The starting design is a 63-residue minibinder with two helices, set against a RimJ/RimL-family protein N-acetyltransferase from Desulfoluna.

Target: MDLISSRLRFRPMEEQDRRFMQRFLSDGELTRWLPVDYPCPIEQVHLHVDRRLEHWDQYGFGTFVLEELHGREPVGYCGLEHVVESPFIDLRYGLIQTVQGRGLAFEAAMRLVLYGFQGLQLPRIYGAAMPENRASVAVLTKVGMRPDKRFDCYGSNLFTASVDRATFEQAILAGVEQGT

Starting binder: PRVLPSELLNRMTIEWFEAQAEARRKGVGKEEEKRLLKKVYKKLKKKYKKEAEEEEEEERRRQ

Structure prediction before any mutation:
Amino acid sequence: MDLISSRLRFRPMEEQDRRFMQRFLSDGELTRWLPVDYPCPIEQVHLHVDRRLEHWDQYGFGTFVLEELHGREPVGYCGLEHVVESPFIDLRYGLIQTVQGRGLAFEAAMRLVLYGFQGLQLPRIYGAAMPENRASVAVLTKVGMRPDKRFDCYGSNLFTASVDRATFEQAILAGVEQGT
Amino acid sequence: PRVLPSELLNRMTIEWFEAQAEARRKGVGKEEEKRLLKKVYKKLKKKYKKEAEEEEEEERRRQ
């Protein structure tokens, strides 16, 4: 199932996306805040892709590859996935460097959060980022997440946050009333 | 559907949080908390998957 935002197409990750993910995971700037080796060994690239494909197979949702509506090349990824051995479902995303700084990460994140609440009927969505990754902290905050220390699956040195469906829907309602 | 219904997922998560809060009150330490919550999650996942299957079966009978 594909999703669309104003500037992006969200296509479920598929086997063909290994090359894009290899290029992404080989870039030191793109992986600066990710828990991966640099350069990422090819077997780790395969493991990351395999896990994303398995999540789609097992759950029917997962990580999308992002394409600009008028382009044909992948520009990033964005997804919702179960956090292993926990009740959490968290938001994940990354963009190639050439499309950063245009609000696309927030646009992708917002579209995924909406899909999670409306399409998947999730009660709450989580996120985590290194505190020094100010851009990611800002995206999580802008989609409506607030600090949530209960989301403690990745260690104690992360900014961790969440938003529930009712709070998200109220923020959408408030924005419509103010922006119309 | 592979995602638990929203109400069941919410109840499972609440019970998981209660176990987390109790472990923290007892001061069991980070590694023991992690081990305990892993066990708690496995038990809760089994419980709520069974409950979801029973609700689907009952709904089929009413239709």

The binder's first helix runs past target Pro123, across Pro87 and Phe88, and on to Arg150 and Asp152. Its second helix meets the target loop from Glu85 to Pro87, while its N-terminal tail touches target Phe61.

All structures and outcomes here are computed, and none has been checked by experiment. Each mutant is made from and compared with the baseline, the best design up to that point.

## Mutant 1

Does p.Trp16Glu render the binder less effective at binding the target?

Prediction: Yes, far less effective. Binder Trp16, in the first helix, rests against target Pro87 and Phe88. With glutamate, the binder cannot be placed reliably. A small, charged group probably covers this nonpolar patch poorly.

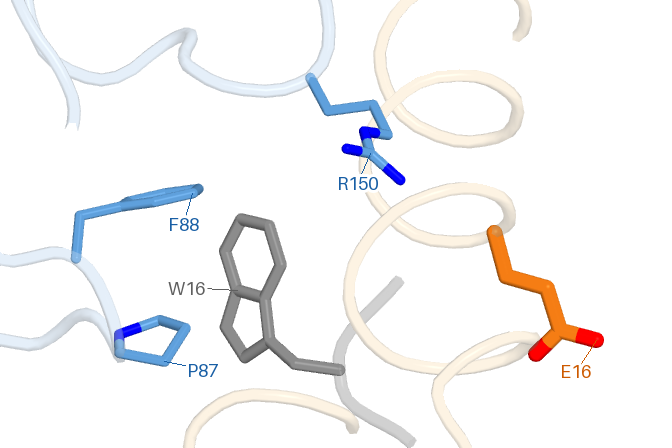
p.Trp16Glu overlaid on the baseline pose near target Pro87, Phe88 and Arg150, with the old side chain gray, the new one orange and target residues blue. Dashes in these pictures mark polar contacts in a single prediction; the text counts only contacts that most of the models share.

## Mutant 2

Would you expect p.Phe17Leu/p.Tyr41Lys to help this binder engage the target?

Prediction: No, it should greatly hinder engagement. Binder Phe17 touches target Phe88 and Arg150, and Tyr41, in the second helix, covers target Glu85, Ser86 and Pro87. Both rings go and the pose becomes uncertain, so neither replacement can be blamed alone.

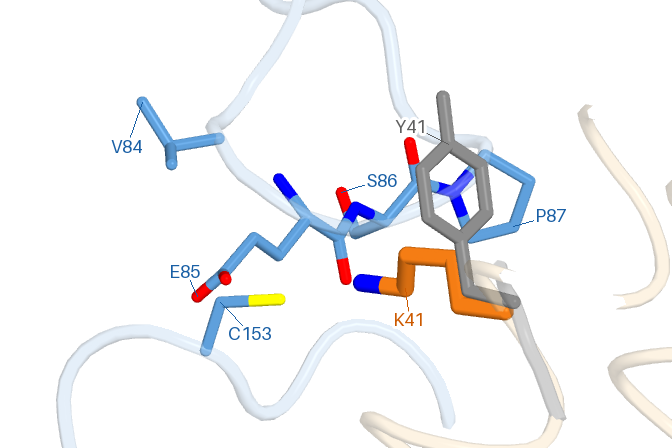
p.Tyr41Lys overlaid on the baseline pose near target Glu85, Ser86 and Pro87.

## Mutant 3

Does p.Arg2Thr make this binder stickier to the target?

Prediction: No, about equally sticky. In the binder's tail, Arg2 only grazes target Asp57 through Gly60. Threonine hydrogen-bonds to the backbone of target Gln58 and leans on Tyr59, but binder Asn10 loses touch with target Pro123. These changes may cancel out, and the baseline stays.

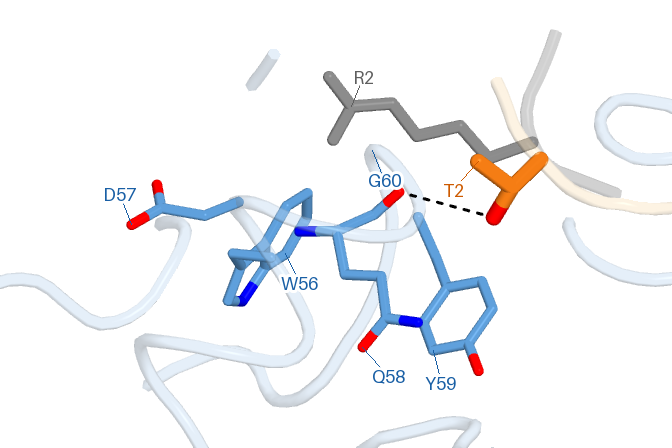
p.Arg2Thr beside target Asp57, Gln58, Tyr59 and Gly60.

## Mutant 4

Does p.Trp16Val/p.Glu33His render the binder less effective at binding the target?

Prediction: Yes, far less effective. Histidine removes the negative charge that binder Glu33 holds near target Asp152, while valine removes the ring over target Pro87 and Phe88. No dependable pose emerges. Mutant 1 makes the lost ring a suspect, though the effects are not separated.

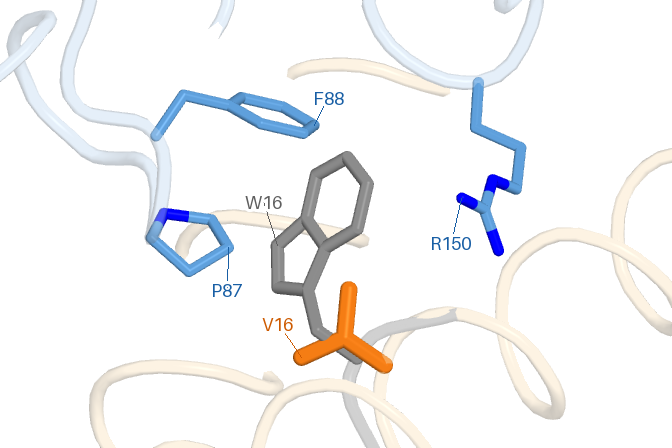
p.Trp16Val overlaid on the baseline pose near target Pro87, Phe88 and Arg150.

## Mutant 5

Would you expect p.Gln20Asp to help this binder engage the target?

Prediction: No, it should hinder engagement severely. Binder Gln20, in the first helix, lies against target Arg150 and hydrogen-bonds to its backbone. Aspartate leaves the placement unresolved. It is shorter, cannot donate a side-chain hydrogen bond, and may be repelled by target Asp152.

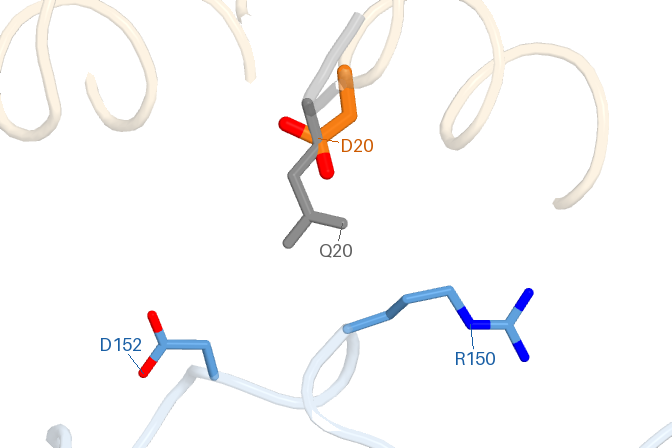
p.Gln20Asp near target Arg150 and Asp152.

## Mutant 6

Does p.Tyr41Asn make this binder stickier to the target?

Prediction: No, much less sticky. Replacing binder Tyr41 alone is enough to leave the pose in doubt. Asparagine presumably lacks the broad face that tyrosine lays over target Glu85, Ser86 and Pro87.

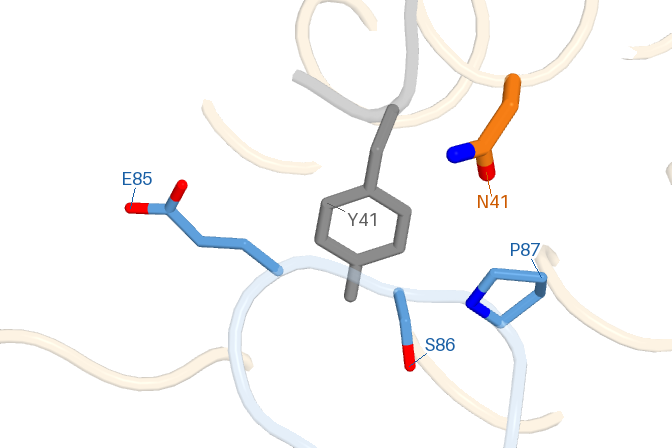
p.Tyr41Asn near target Glu85, Ser86 and Pro87.

## Mutant 7

Does p.Gln20Arg render the binder less effective at binding the target?

Prediction: No, more effective. Arginine keeps the hydrogen bond to the backbone of target Arg150 and adds a salt bridge to Asp152, suggesting that a long hydrogen-bond donor suits this loop.

Elsewhere, binder Pro1 meets target Leu120, Arg2 forms a backbone-to-backbone bond with target Tyr59, and Tyr41 bonds to the backbone of target Ser86. Binder Glu33 no longer crowds target Asp152, although Ser6 lets go of target Gln121. This becomes the baseline.

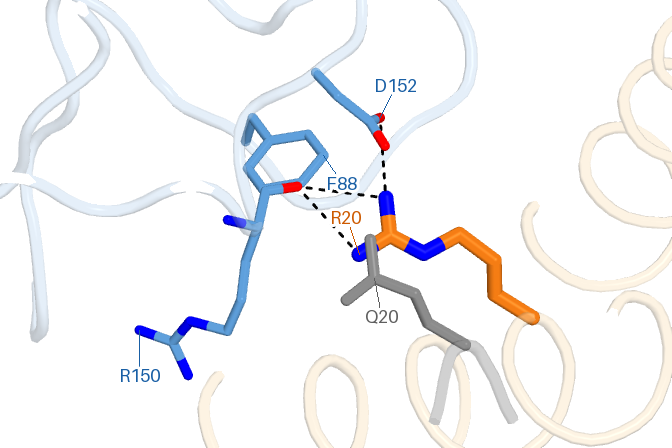
p.Gln20Arg near target Phe88, Arg150 and Asp152.

## Mutant 8

Would you expect p.Thr13Val to help this binder engage the target?

Prediction: No, it should greatly hinder engagement. Binder Thr13, in the first helix, sits against target Pro87. Valine merely swaps a hydroxyl for a methyl, yet no trustworthy pose results. The contacts do not explain this.

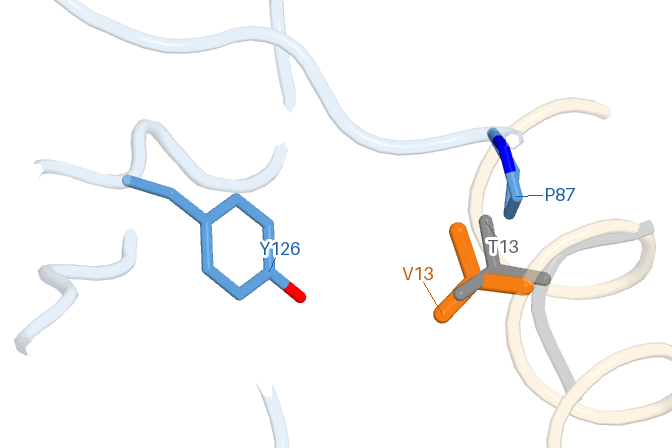
p.Thr13Val near target Pro87 and Tyr126.

## Mutant 9

Does p.Ser6Ala make this binder stickier to the target?

Prediction: No, about equally sticky. Early in the binder's first helix, Ser6 hydrogen-bonds to target Arg165. Alanine trades that bond for a nonpolar contact with target Pro123, apparently an even exchange. The baseline keeps serine.

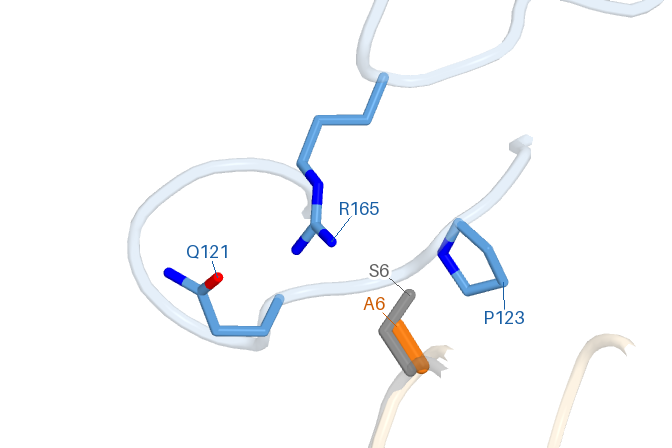
p.Ser6Ala near target Gln121, Pro123 and Arg165.

## Mutant 10

Does p.Asn10Tyr render the binder less effective at binding the target?

Prediction: Yes, far less effective. Binder Asn10, in the first helix, rests on target Pro123. With tyrosine there is no convincing placement, perhaps because the ring needs more room than the site offers.

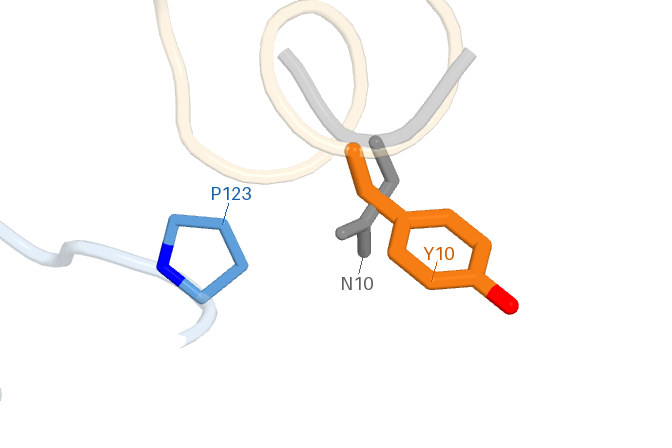
p.Asn10Tyr near target Pro123.

## Mutant 11

Would you expect p.Arg20Ile/p.Lys38Val to help this binder engage the target?

Prediction: No, it should hinder engagement severely. Binder Arg20 bonds to target Arg150 and Asp152, and Lys38, in the second helix, forms a salt bridge with target Glu85. Nonpolar side chains can supply none of these bonds, and the pose becomes unreliable. Each replacement's share is unknown.

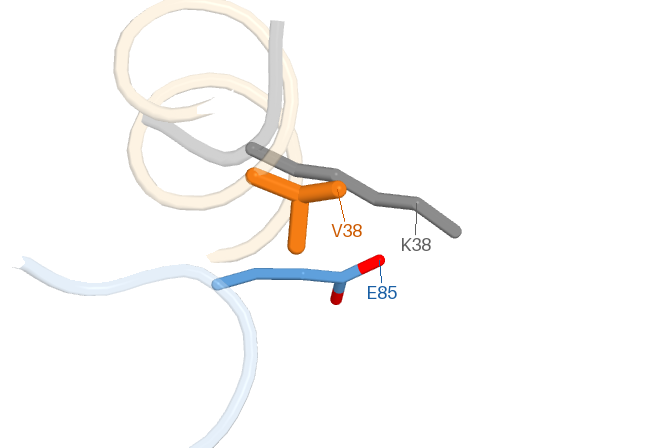
p.Lys38Val overlaid on the baseline pose near target Glu85.

## Mutant 12

Does p.Asn10Arg make this binder stickier to the target?

Prediction: No, less sticky. Arginine gives up the contact with target Pro123 and brings positive charge close to target Arg165. The binder's tail also loses its Pro1 contact with target Leu120 and its backbone bond to target Tyr59. As with tyrosine, size may be a problem, here compounded by repulsion.

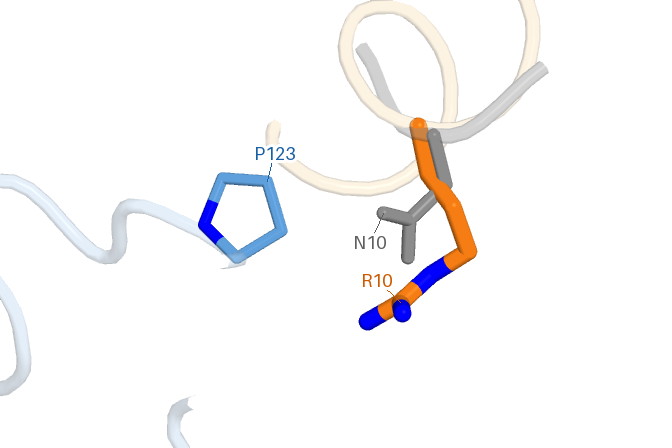
p.Asn10Arg near target Pro123.

## Mutant 13

Does p.Pro1Ala/p.Arg20Gln render the binder less effective at binding the target?

Prediction: Yes, less effective. Alanine loses proline's contact with target Leu120. Glutamine still bonds to the backbone of target Arg150 but gives up the salt bridge to Asp152. Binder Ser6 regains its bond to target Gln121, while Glu33 again nears target Asp152, and Arg2 and Lys45 lose their bonds to target Tyr59. Much of this reverses mutant 7, which implicates position 20 without clearing p.Pro1Ala.

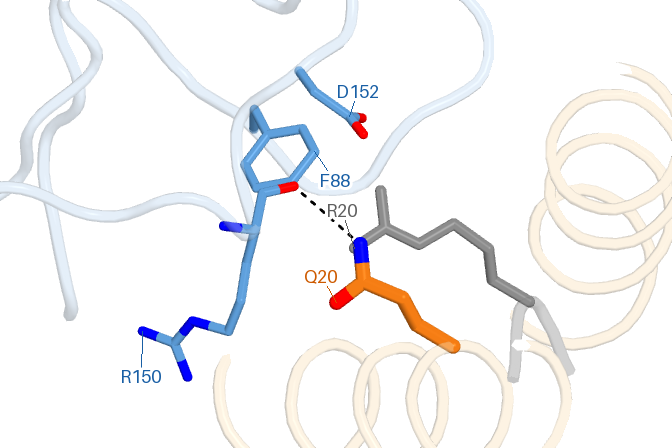
p.Arg20Gln near target Phe88, Arg150 and Asp152.

## Mutant 14

Would you expect p.Phe17Val to help this binder engage the target?

Prediction: Yes, it should help. In the first helix, valine keeps phenylalanine's contact with target Arg150 but no longer reaches Phe88. Binder Arg20 exchanges its salt bridge with target Asp152 for a hydrogen bond to that residue's backbone, and Lys45 loses its bond to target Tyr59. The smaller side chain may let the helix settle better, though the contacts do not establish this. This becomes the baseline.

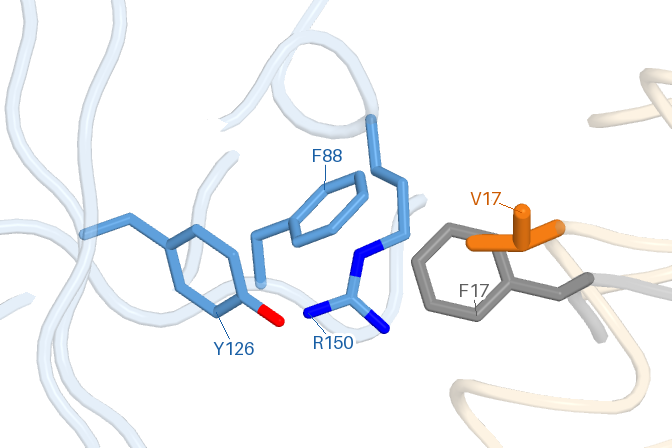
p.Phe17Val near target Phe88, Tyr126 and Arg150.

## Mutant 15

Does p.Ser6Ala/p.Thr13Val make this binder stickier to the target?

Prediction: Yes, stickier. Binder Ala6 stays against target Pro123 while dropping serine's bond to Arg165. Val13 touches target Phe88 as well as Pro87, and binder Val3 gains target Leu120.

With Phe17 present, p.Ser6Ala was neutral and p.Thr13Val very unfavorable. Shrinking residue 17, one helical turn away, may have made room for Val13, but neither replacement is tested alone on this background. Both join the baseline.

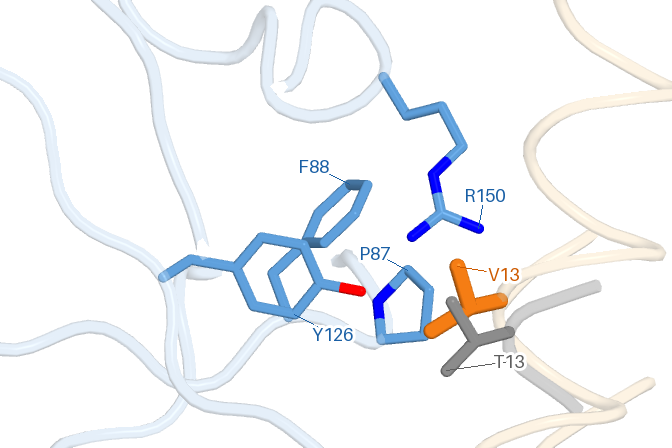
p.Thr13Val near target Pro87, Phe88, Tyr126 and Arg150.

## Mutant 16

Does p.Trp16Tyr render the binder less effective at binding the target?

Prediction: No, about equally effective. Binder Trp16 now spans target Ser86, Pro87 and Phe88, and tyrosine covers the same residues. Given the results with glutamate and valine, an aromatic face seems to be what matters. The baseline keeps tryptophan.

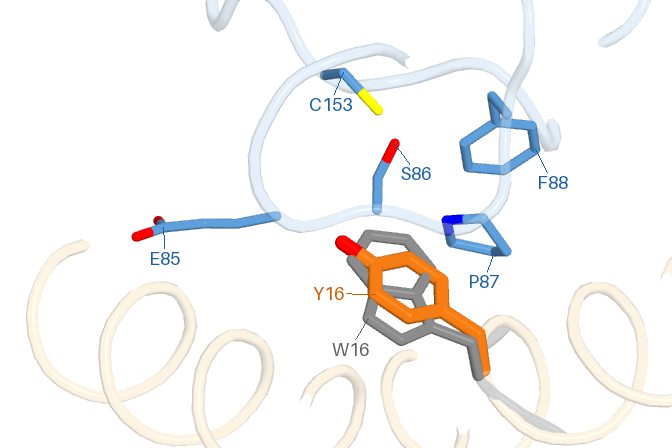
p.Trp16Tyr near target Ser86, Pro87 and Phe88.

## Mutant 17

Would you expect p.Glu7Lys/p.Ala23Leu to help this binder engage the target?

Prediction: No, engagement seems unaffected. Neither first-helix position makes lasting contact with the target before or after, which probably explains the tolerance. Binder Lys45 regains its bond to target Tyr59, and Val13 slips off target Phe88. The baseline stands.

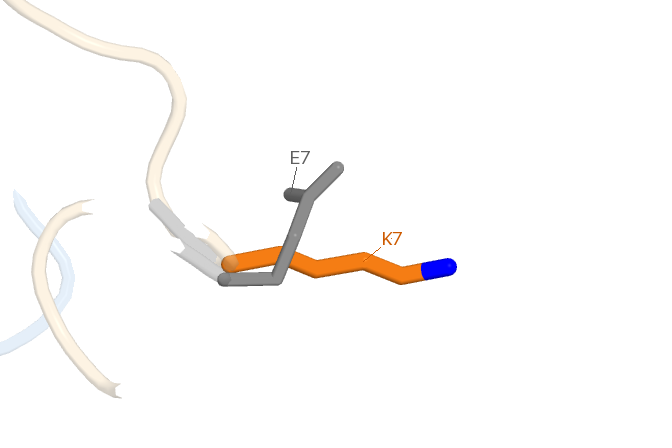
p.Glu7Lys, with no target residue close enough to draw.

## Mutant 18

Does p.Leu9Gln make this binder stickier to the target?

Prediction: No, much less sticky. Binder Leu9, in the first helix, lies against target Pro123. Glutamine keeps that contact and adds a hydrogen bond to the backbone of target Pro87, but binder Pro1 leaves target Leu120 and Arg2 leaves target Tyr59. Leucine's nonpolar shape may help seat this end of the binder in a way the new bond cannot replace.

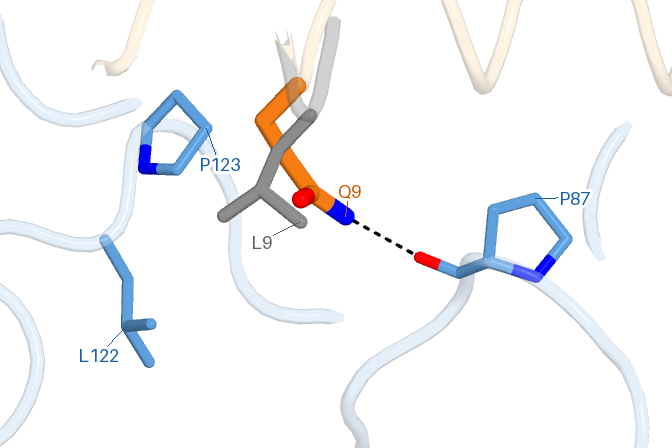
p.Leu9Gln near target Pro87, Leu122 and Pro123.

## What the target favors

The best design is mutant 15, which carries p.Ser6Ala/p.Thr13Val/p.Phe17Val/p.Gln20Arg. Its interface is modelled with confidence, and it is predicted to bind far better than the start.

Final binder: PRVLPAELLNRMVIEWVEARAEARRKGVGKEEEKRLLKKVYKKLKKKYKKEAEEEEEEERRRQ

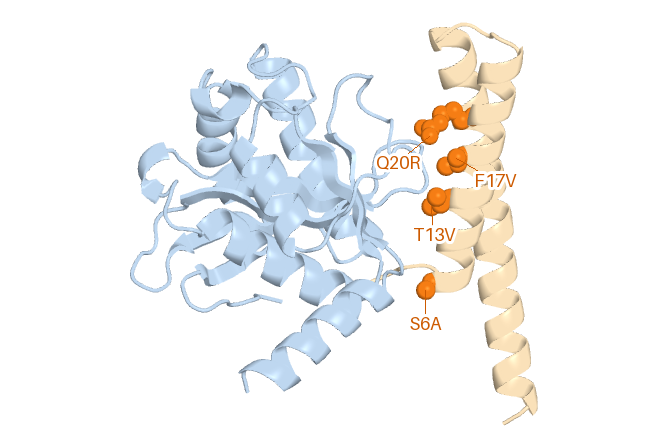
The final complex, with the target pale blue, the binder pale orange and side chains that differ from the start as orange spheres.

The predictions favor aromatic cover for the target's Glu85–Phe88 loop, with tryptophan or tyrosine at binder position 16 and tyrosine at 41. Binder Met12 and Val13 add nonpolar contact there, and Lys38 pairs with target Glu85. Valine is preferred to phenylalanine at 17, and Val13 is favored only alongside Val17 and Ala6.

At the target's Arg150–Asp152 loop, they favor a long hydrogen-bond donor at binder position 20, with arginine the best tried, while binder Arg24 supplies a salt bridge to Asp152. Around target Pro123, they favor nonpolar Leu9, compact Asn10 and a small residue at 6. The binder's tail rests on target Tyr59, Phe61 and Leu120, and positions 2, 7 and 23 appear tolerant.

The predictions argue against losing the ring at 16 or 41, acid at 20, bulk or positive charge at 10, and polar glutamine at 9.